The target is a Basidiomycota protein annotated as related to YKE2, a Gim complex component.

Target sequence: MEAAVTEYQKLQASFQTAVEARQQLDSQLRENEQVAKGFSKLTEDNQVYKLIGPVLVKQDQVEAKTNVEKRIEFIKGEIERVEAQIKDLTEKREKKKIEIVALQTRAQQEAAGAGGATPPAVSA

Starting antibody Fv: VH: QVQLRESGPGLVKPSQTLSLTCTVSGDSITSNGYVWNWIRQRPGRGLEWIGYIIYMGFTNYNPSLRSRIAISLETAKNQLSLRLSSVSAADTAIYYCARARRFKIGGRYLYATDFWGQGTLVTVSS VL: DIQMTQSPSSLSASVGDRVTITCRASHNIRNNLNWYQQKPGKAPKLLIYAASNLQSGVPSRFSGSGSRTDFTLTISSLQPEDFAAYYCQQDYGGTQTFGQGTRLEIK

Modelled complex:
Amino acid sequence: MEAAVTEYQKLQASFQTAVEARQQLDSQLRENEQVAKGFSKLTEDNQVYKLIGPVLVKQDQVEAKTNVEKRIEFIKGEIERVEAQIKDLTEKREKKKIEIVALQTRAQQEAAGAGGATPPAVSA
Amino acid sequence: QVQLRESGPGLVKPSQTLSLTCTVSGDSITSNGYVWNWIRQRPGRGLEWIGYIIYMGFTNYNPSLRSRIAISLETAKNQLSLRLSSVSAADTAIYYCARARRFKIGGRYLYATDFWGQGTLVTVSS
Amino acid sequence: DIQMTQSPSSLSASVGDRVTITCRASHNIRNNLNWYQQKPGKAPKLLIYAASNLQSGVPSRFSGSGSRTDFTLTISSLQPEDFAAYYCQQDYGGTQTFGQGTRLEIK
Repeated sequence: MEAAVTEYQKLQASFQTAVEARQQLDSQLRENEQVAKGFSKLTEDNQVYKLIGPVLVKQDQVEAKTNVEKRIEFIKGEIERVEAQIKDLTEKREKKKIEIVALQTRAQQEAAGAGGATPPAVSA
Repeated sequence: QVQLRESGPGLVKPSQTLSLTCTVSGDSITSNGYVWNWIRQRPGRGLEWIGYIIYMGFTNYNPSLRSRIAISLETAKNQLSLRLSSVSAADTAIYYCARARRFKIGGRYLYATDFWGQGTLVTVSS
Repeated sequence: DIQMTQSPSSLSASVGDRVTITCRASHNIRNNLNWYQQKPGKAPKLLIYAASNLQSGVPSRFSGSGSRTDFTLTISSLQPEDFAAYYCQQDYGGTQTFGQGTRLEIK
């Protein structure tokens, strides 16, 4: 019982870390998608600048657009990695939760015959 | 040929901030498909991943160190940096910067660290 | 956090021996497993990536196998330059973890 609860808590901590990473990647993806949307509105006469330290440096429009598109693709790849981890952690967490419920049910049945102790609670 | 070289002070006092720089030569730090790592090896211990940065500025840190880590890029100098705050004797280690190549196998991305700097020893002592 | 356990922690072997080192992950990491070699005073060197793929420039006597949680590094005929520490490393999801290492010594 105690070992199973400890493992469940470790799985919850890992899951929280992965969800936080997913949220960070989503934020960066959304930011870059807004930049890409901005490029679709430019004409040849518009100028694009990149901030390098305290200095704005003129950039080629095609190169700047390509770099943003490559960045979006890279972030999407990182999201795929984290989503696979979240899926696997979800499956393991659910299996451990079912194991703990079964142990609690057995302990309650044994305690009811002997005068009843309340098993530890598990939360999602 | 890509080469990475760590630099910074070899001695840092407890509670201060450890600050390291990695200079990359033979390749651009903005090249697509790479992730730039910091990894350390404490005395008598194995390797420990600190974190990585991609050229677009996304960072991912070891959760056990996350609150104390800042990794950044200086693209004009082709450099990456590590700052580790509030150091103690437990942070004494050889620090490596390293490049990881991204590839896709079976529909999933993964990284393998294919180039390592030679490492720099940082000692945390009064 | 995915824990990586290597076995054995150390072993002694002779030149020409076949050597096997194992690595077990606490979670299914699919094939996201790399192997590194580290000689004393040197940086690690990539040997095997994605469980079974030989890195360019690495001798063919090195091979990797396994998936999910159980992985093996094999050296088919040990050479004098192979006496080193060996590390497995997972890169599944957003975090990376190394095994504790295996020290391979001359017998």

All structures and effects described here are computed predictions, not measurements, and real binding may differ.

The first variant changes R to L at position H:102, in CDR-H3, and computed binding goes down. (H: and L: mark the antibody's heavy and light chains, target residues have no prefix, and each chain is numbered sequentially.) H:R102 forms a salt bridge with E73 and rests against F74. Leucine offers no polar group to this partly charged surface, which may be why the variant cannot be placed reliably on the target. The starting design remains the baseline.

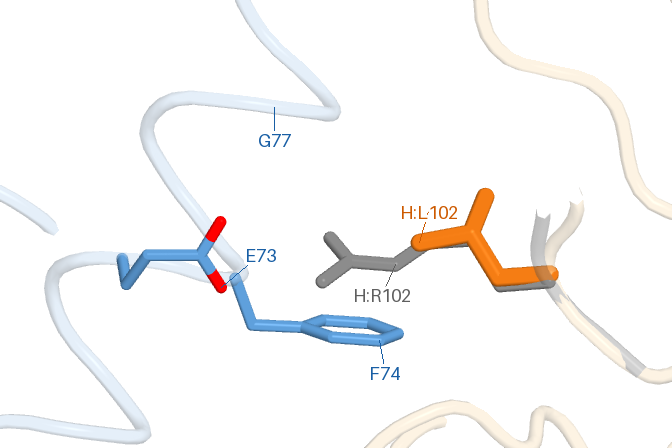
R to L at H:102, overlaid on the baseline pose near E73, F74 and G77, with the old side chain gray, the new one orange and target residues blue. The close-ups each come from a single predicted structure, whose polar contacts are dashed; the discussion ignores those that don't recur across predictions.

With R to Y at position H:102, computed binding also goes down. Tyrosine could in principle stack on F74, but no dependable binding pose emerges. A rigid ring seems a poor substitute for the flexible, polar side chain that reaches E73.

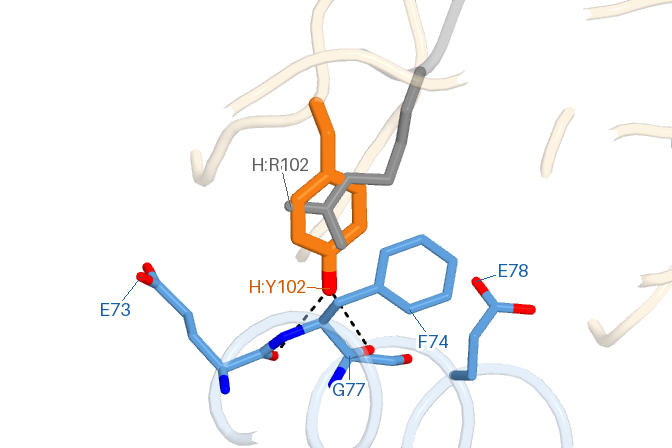
R to Y at H:102, with target residues E73, F74, G77 and E78.

Changing G to L at position L:94, in CDR-L3, raises computed binding. The glycine only grazes Q85, whereas the leucine lies against T17, A18 and V82. The gain probably comes from covering a largely nonpolar patch of helix surface that glycine, having no side chain, cannot reach. This variant becomes the baseline.

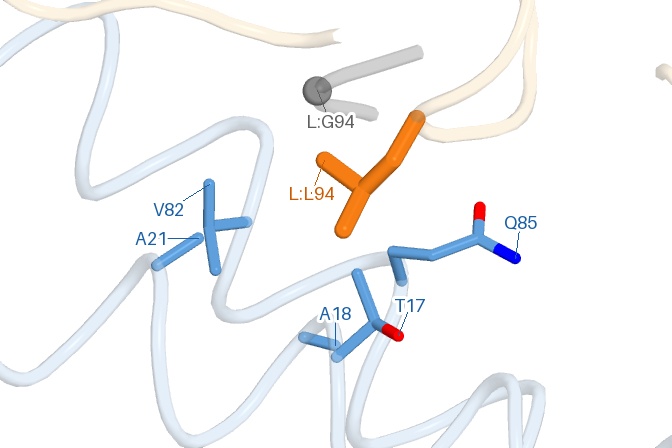
G to L at L:94, with target residues T17, A18, A21, V82 and Q85.

The next variant combines N to G at position H:32 in CDR-H1, R to Q at H:102 and G to V at L:93 in CDR-L3. Computed binding goes up, and the pose shifts. H:N32 leans on K70, while its replacement just brushes R71. H:Q102 gives up the E73 salt bridge but still touches F74 and hydrogen bonds to its backbone, and H:K104 takes over the pairing with E73. L:V93 settles against A84 and Q85, where glycine only skims R81 and Q85. Elsewhere, H:Y109 lets go of R81. No single mutation can be credited, and all three are carried forward.

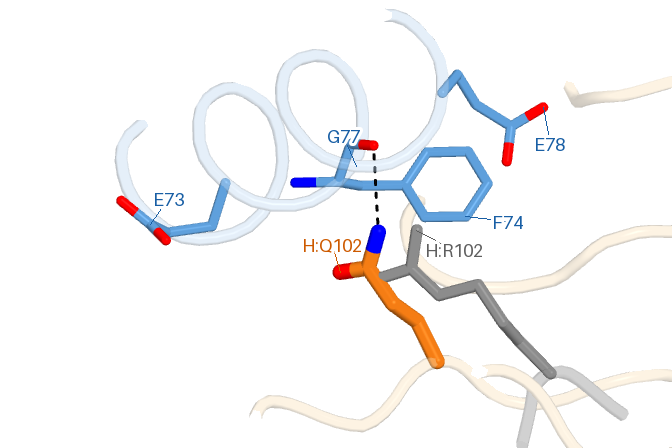
R to Q at H:102, with target residues E73, F74, G77 and E78.

S to N at position H:31, in CDR-H1, leaves computed binding about level. Neither residue keeps a lasting contact with the target, so exchanging one small polar side chain for another plausibly matters little. L:L94 loses a contact with Q85 at no evident cost. The baseline keeps its serine.

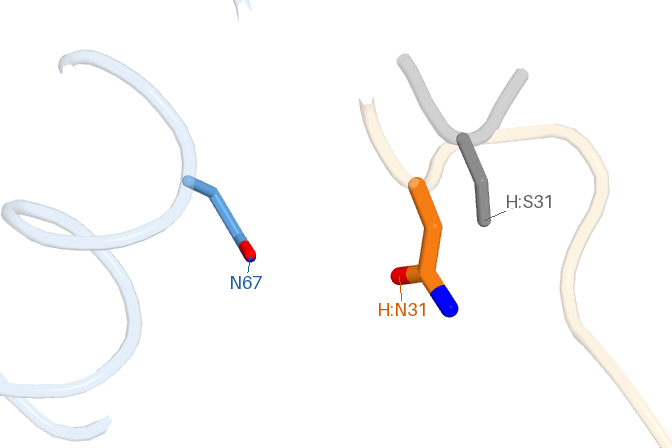
S to N at H:31, with target residue N67.

When S to N at position H:31 is paired with Y to S at H:52, in CDR-H2, computed binding rises. The H:31 mutation is neutral alone and still makes no lasting contact, which points to H:52 as the source. Yet H:Y52 hydrogen bonds to E78 and lies against R81, while serine holds on to neither, and L:L94 and L:T95 lose contacts with Q85. The contacts therefore do not explain the gain. Both mutations enter the baseline.

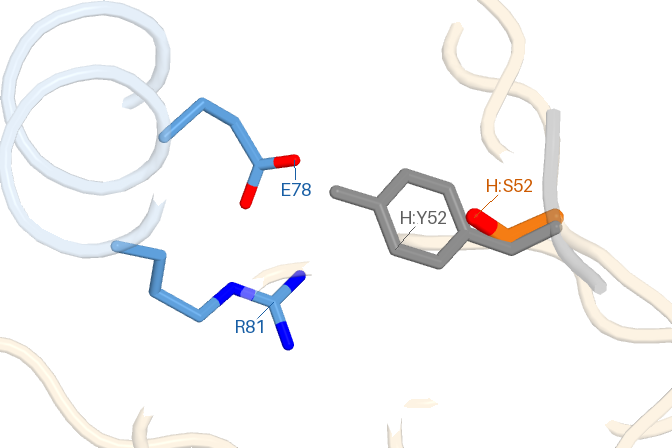
Y to S at H:52, with target residues E78 and R81.

Q to W at position H:102 sends computed binding sharply down. Tryptophan presses against E73 and F74 but lacks the glutamine's hydrogen bond to the F74 backbone. Nearby, H:Y111 moves its hydrogen bond from the backbone of G77 to that of F74. Together with the leucine and tyrosine results, this suggests that hydrophobic bulk suits H:102 less well than a flexible chain with a polar tip. Glutamine stays.

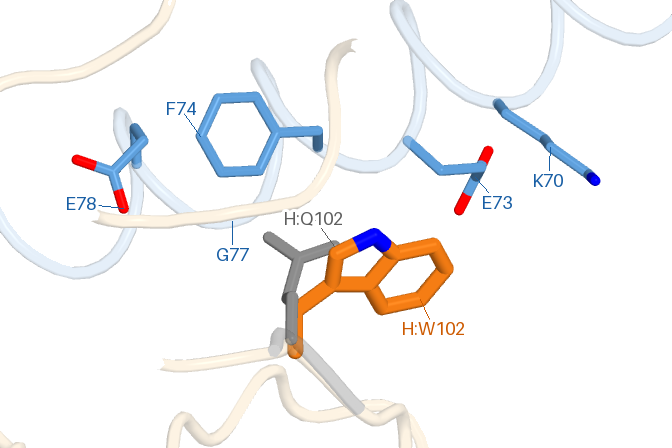
Q to W at H:102, with target residues K70, E73, F74, G77 and E78.

Another variant carries I to L at position H:54 and M to L at H:56, both in CDR-H2, with Y to E at H:109 in CDR-H3. Computed binding falls steeply, and the pose is too uncertain to assign new contacts. In the baseline, H:I54 touches F74, H:M56 meets Q28 and I75, and H:Y109 lies along K76, G77 and E80 while hydrogen bonding to E73. Glutamate may be repelled by E73 and E80, and the leucines may fit less well, but these effects cannot be separated. None is kept.

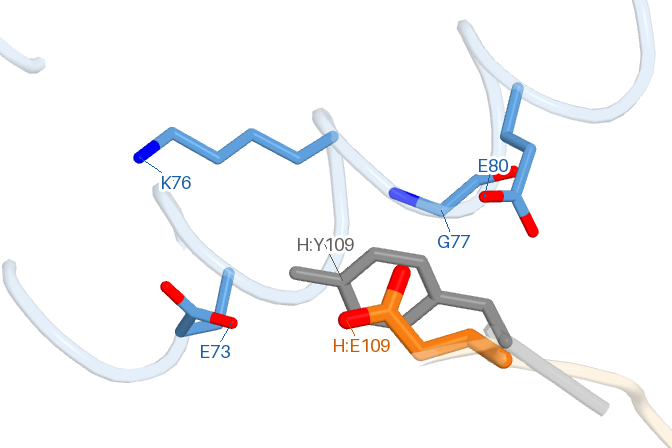
Y to E at H:109, overlaid on the baseline pose near E73, K76, G77 and E80.

Combining Q to S at position H:102, Y to L at H:109 and L to F at L:94 lowers computed binding greatly. The antibody is modelled in a different pose altogether. H:102 leaves F74 to hydrogen bond with Q16, H:109 trades the stretch from E73 to E80 for A13 and Q16, and L:94 moves from R81, V82 and Q85 to Y8, K97, I100 and V101. The relocation probably reflects a poorer fit at the original site, and the baseline stands.

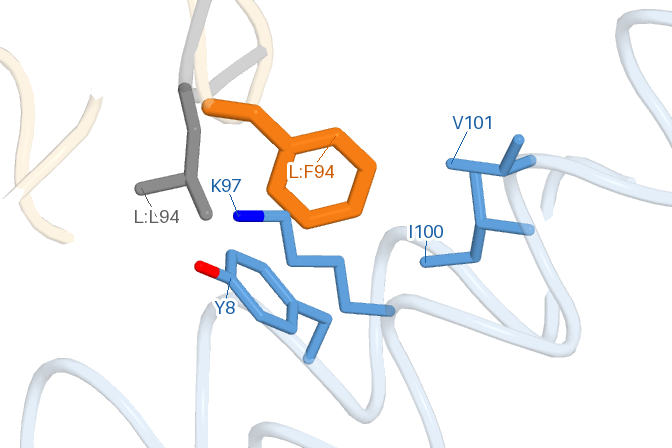
L to F at L:94, with the baseline binder overlaid on the variant's pose near Y8, K97, I100 and V101.

After Y to D at position L:92, in CDR-L3, computed binding goes down. The tyrosine covers A84, whereas aspartate makes only glancing contact with R81 and A84. A short, charged side chain is presumably a poor cover for alanine's methyl group. The salt bridge from H:R108 to E80 also disappears, and gains elsewhere, including a hydrogen bond from L:T95 to Q85, apparently do not compensate. Tyrosine is retained.

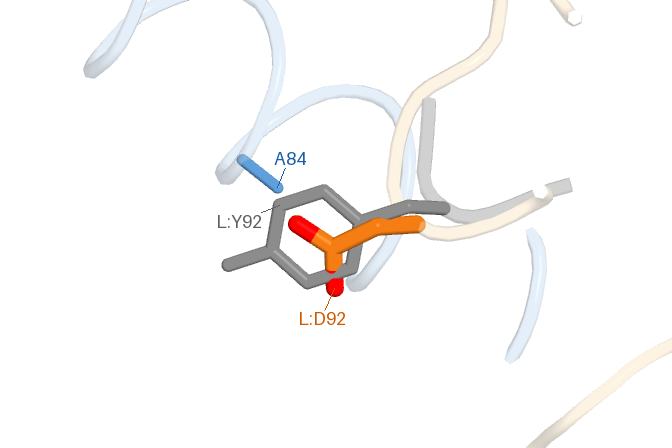
Y to D at L:92, with target residue A84.

V to G at position H:35, in CDR-H1, moves computed binding up. Valine sits against F74, which glycine hardly reaches. However, the backbones of H:T30 and H:G32 now hydrogen bond to N67, and H:M56 exchanges Q28 for R71, while H:Y55 leaves F74. Removing the side chain may let the loop settle against the helix, so that a local loss buys contacts farther along. This variant is the new baseline.

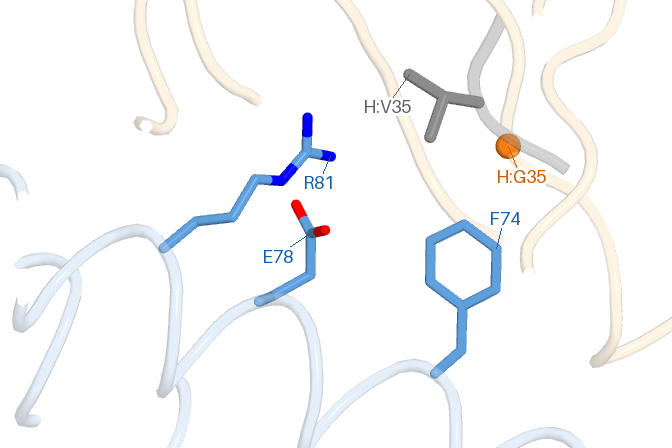
V to G at H:35, with target residues F74, E78 and R81.

Y to N at position H:111, in CDR-H3, together with Y to D at L:92 brings computed binding down. H:Y111 spans F74, G77 and R81 and hydrogen bonds to E78 and the G77 backbone. Asparagine bonds to E78 and R81 but no longer covers F74 or G77, and L:D92 leaves A84 for hydrogen bonds to R81 and Q85. The pose shifts, adding a salt bridge from L:R30 to D88 but breaking the CDR-H1 bonds to N67. The new polar contacts seem not to repay these losses. Since the L:92 mutation is unfavorable alone on the previous baseline, the share due to H:111 is unclear. Both are discarded.

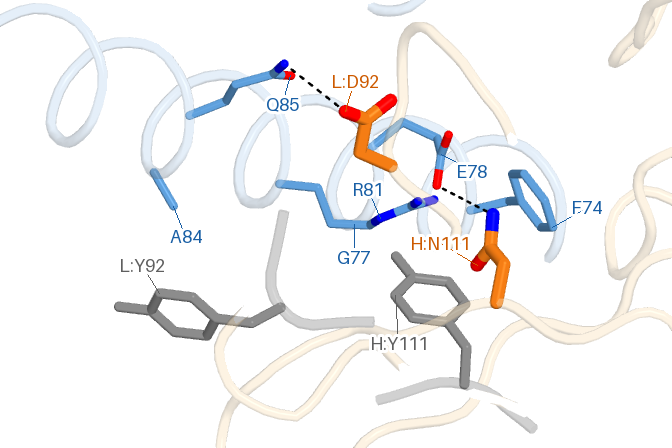
Y to N at H:111 and Y to D at L:92, with target residues F74, G77, E78, R81, A84 and Q85.

With G to N at position H:32, F to Y at H:58 in CDR-H2 and Y to E at H:111, computed binding drops far below the baseline, and no trustworthy pose is found. Beforehand, the H:G32 backbone bonds to N67, H:F58 nestles against A21, Q24 and L25, and H:Y111 bonds to E78. A hydroxyl on that mostly nonpolar patch, a negative charge beside E78 or a less pliable CDR-H1 could each contribute. The baseline is unchanged.

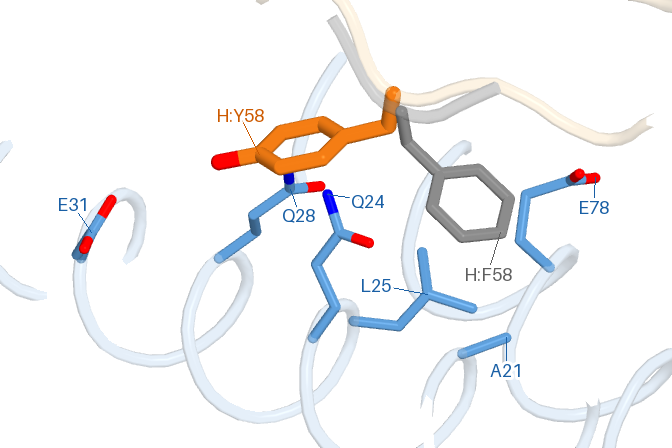
F to Y at H:58, overlaid on the baseline pose near A21, Q24, L25 and Q28.

R to H at position H:108, in CDR-H3, makes little difference to computed binding. Arginine forms a salt bridge with E80, while histidine hydrogen bonds to the same residue and rests against it. A polar partner for E80 appears sufficient here, even without a full positive charge. Arginine remains in the baseline.

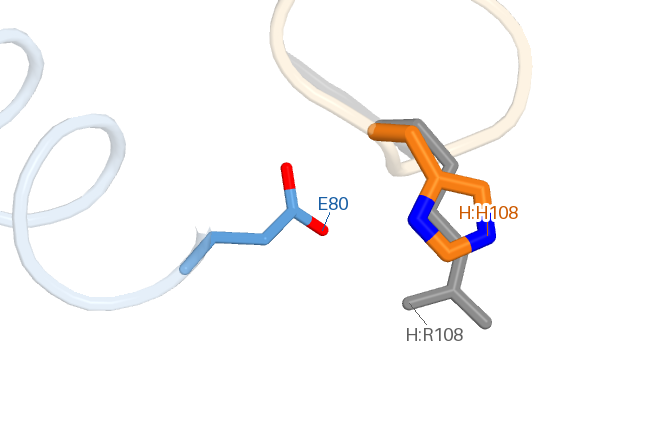
R to H at H:108, with target residue E80.

On its own, L to F at position L:94 drives computed binding far down. Leucine fits among E78, R81 and V82, with its backbone bonded to Q85, but the phenylalanine variant has no reliable placement. The site that rewards leucine over glycine seems unable to accommodate a larger, rigid ring. This mutation may also have contributed to the earlier drop when it accompanied changes at H:102 and H:109. Leucine is kept.

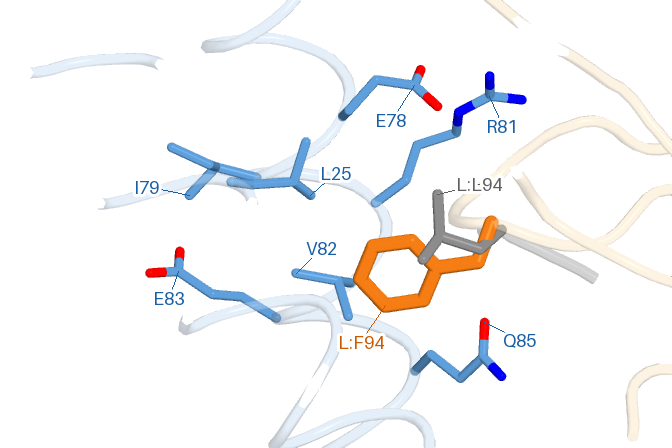
L to F at L:94, overlaid on the baseline pose near L25, E78, R81, V82 and Q85.

For Y to R at position H:109, computed binding holds roughly steady. Tyrosine lies along E73, K76 and G77, hydrogen bonding to E73 and, through its backbone, to E80. Arginine covers the same stretch and forms salt bridges with both glutamates, but brings its positive charge close to K76. That repulsion, along with the loss of the hydrogen bond from H:Y111 to E78, may cancel the benefit. The mutation is not adopted.

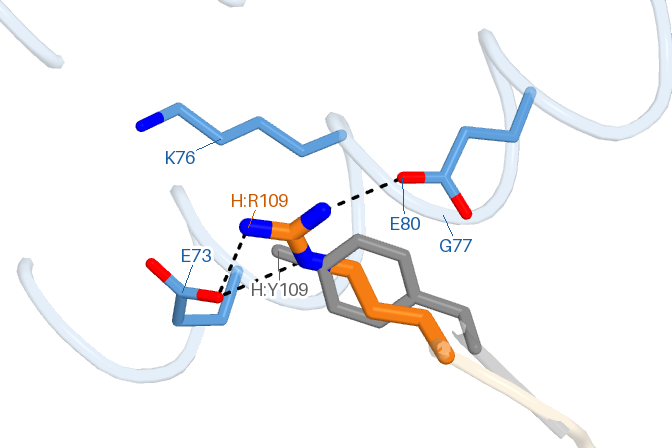
Y to R at H:109, with target residues E73, K76, G77 and E80.

The best design overall is the baseline established by V to G at position H:35, and its computed binding is far above that of the start. Its new residues are H:N31, H:G32, H:G35, H:S52, H:Q102, L:V93 and L:L94, and its interface is predicted with confidence.

Final sequence: VH: QVQLRESGPGLVKPSQTLSLTCTVSGDSITNGGYGWNWIRQRPGRGLEWIGSIIYMGFTNYNPSLRSRIAISLETAKNQLSLRLSSVSAADTAIYYCARARQFKIGGRYLYATDFWGQGTLVTVSS VL: DIQMTQSPSSLSASVGDRVTITCRASHNIRNNLNWYQQKPGKAPKLLIYAASNLQSGVPSRFSGSGSRTDFTLTISSLQPEDFAAYYCQQDYVLTQTFGQGTRLEIK

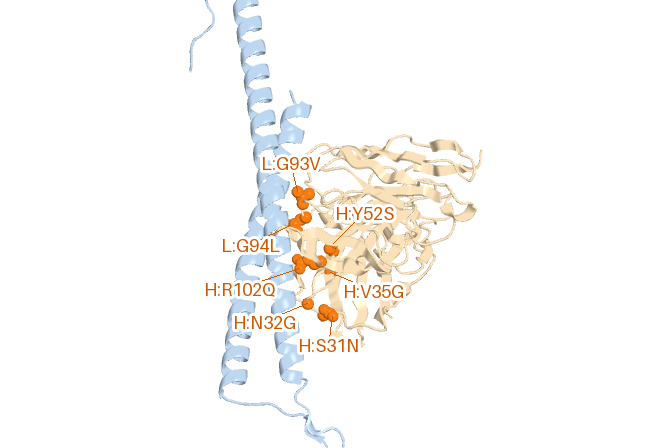
The whole final complex, with the target pale blue, the binder pale orange and side chains that differ from the start as orange spheres.

The predictions favor a binder that follows the target's helical surface from N67 to D88. At its center, they favor a flexible polar residue such as glutamine at H:102, beside E73 and F74, and retain tyrosine at H:111, which combines surface coverage with a hydrogen bond to E78. The acidic E73 and E80 suit hydrogen bond donors or positive charges, with tyrosine or arginine at H:109 and arginine or histidine at H:108.

On either side, the favored contacts are largely nonpolar. Leucine at L:94 reaches V82, and tyrosine at L:92 covers A84 alongside L:V93. H:I54, H:M56 and H:F58 meet F74, I75 and the patch around L25, although none of these three is tested alone. Small residues are preferred at H:35 and H:52, and glycine at H:35 is accompanied by backbone bonds from CDR-H1 to N67.

The predictions argue against leucine or aromatic residues at H:102, phenylalanine at L:94 and aspartate at L:92. Glutamate at H:109 or H:111, close to the target's own acidic residues, also looks unfavorable, though that evidence comes only from combined mutations.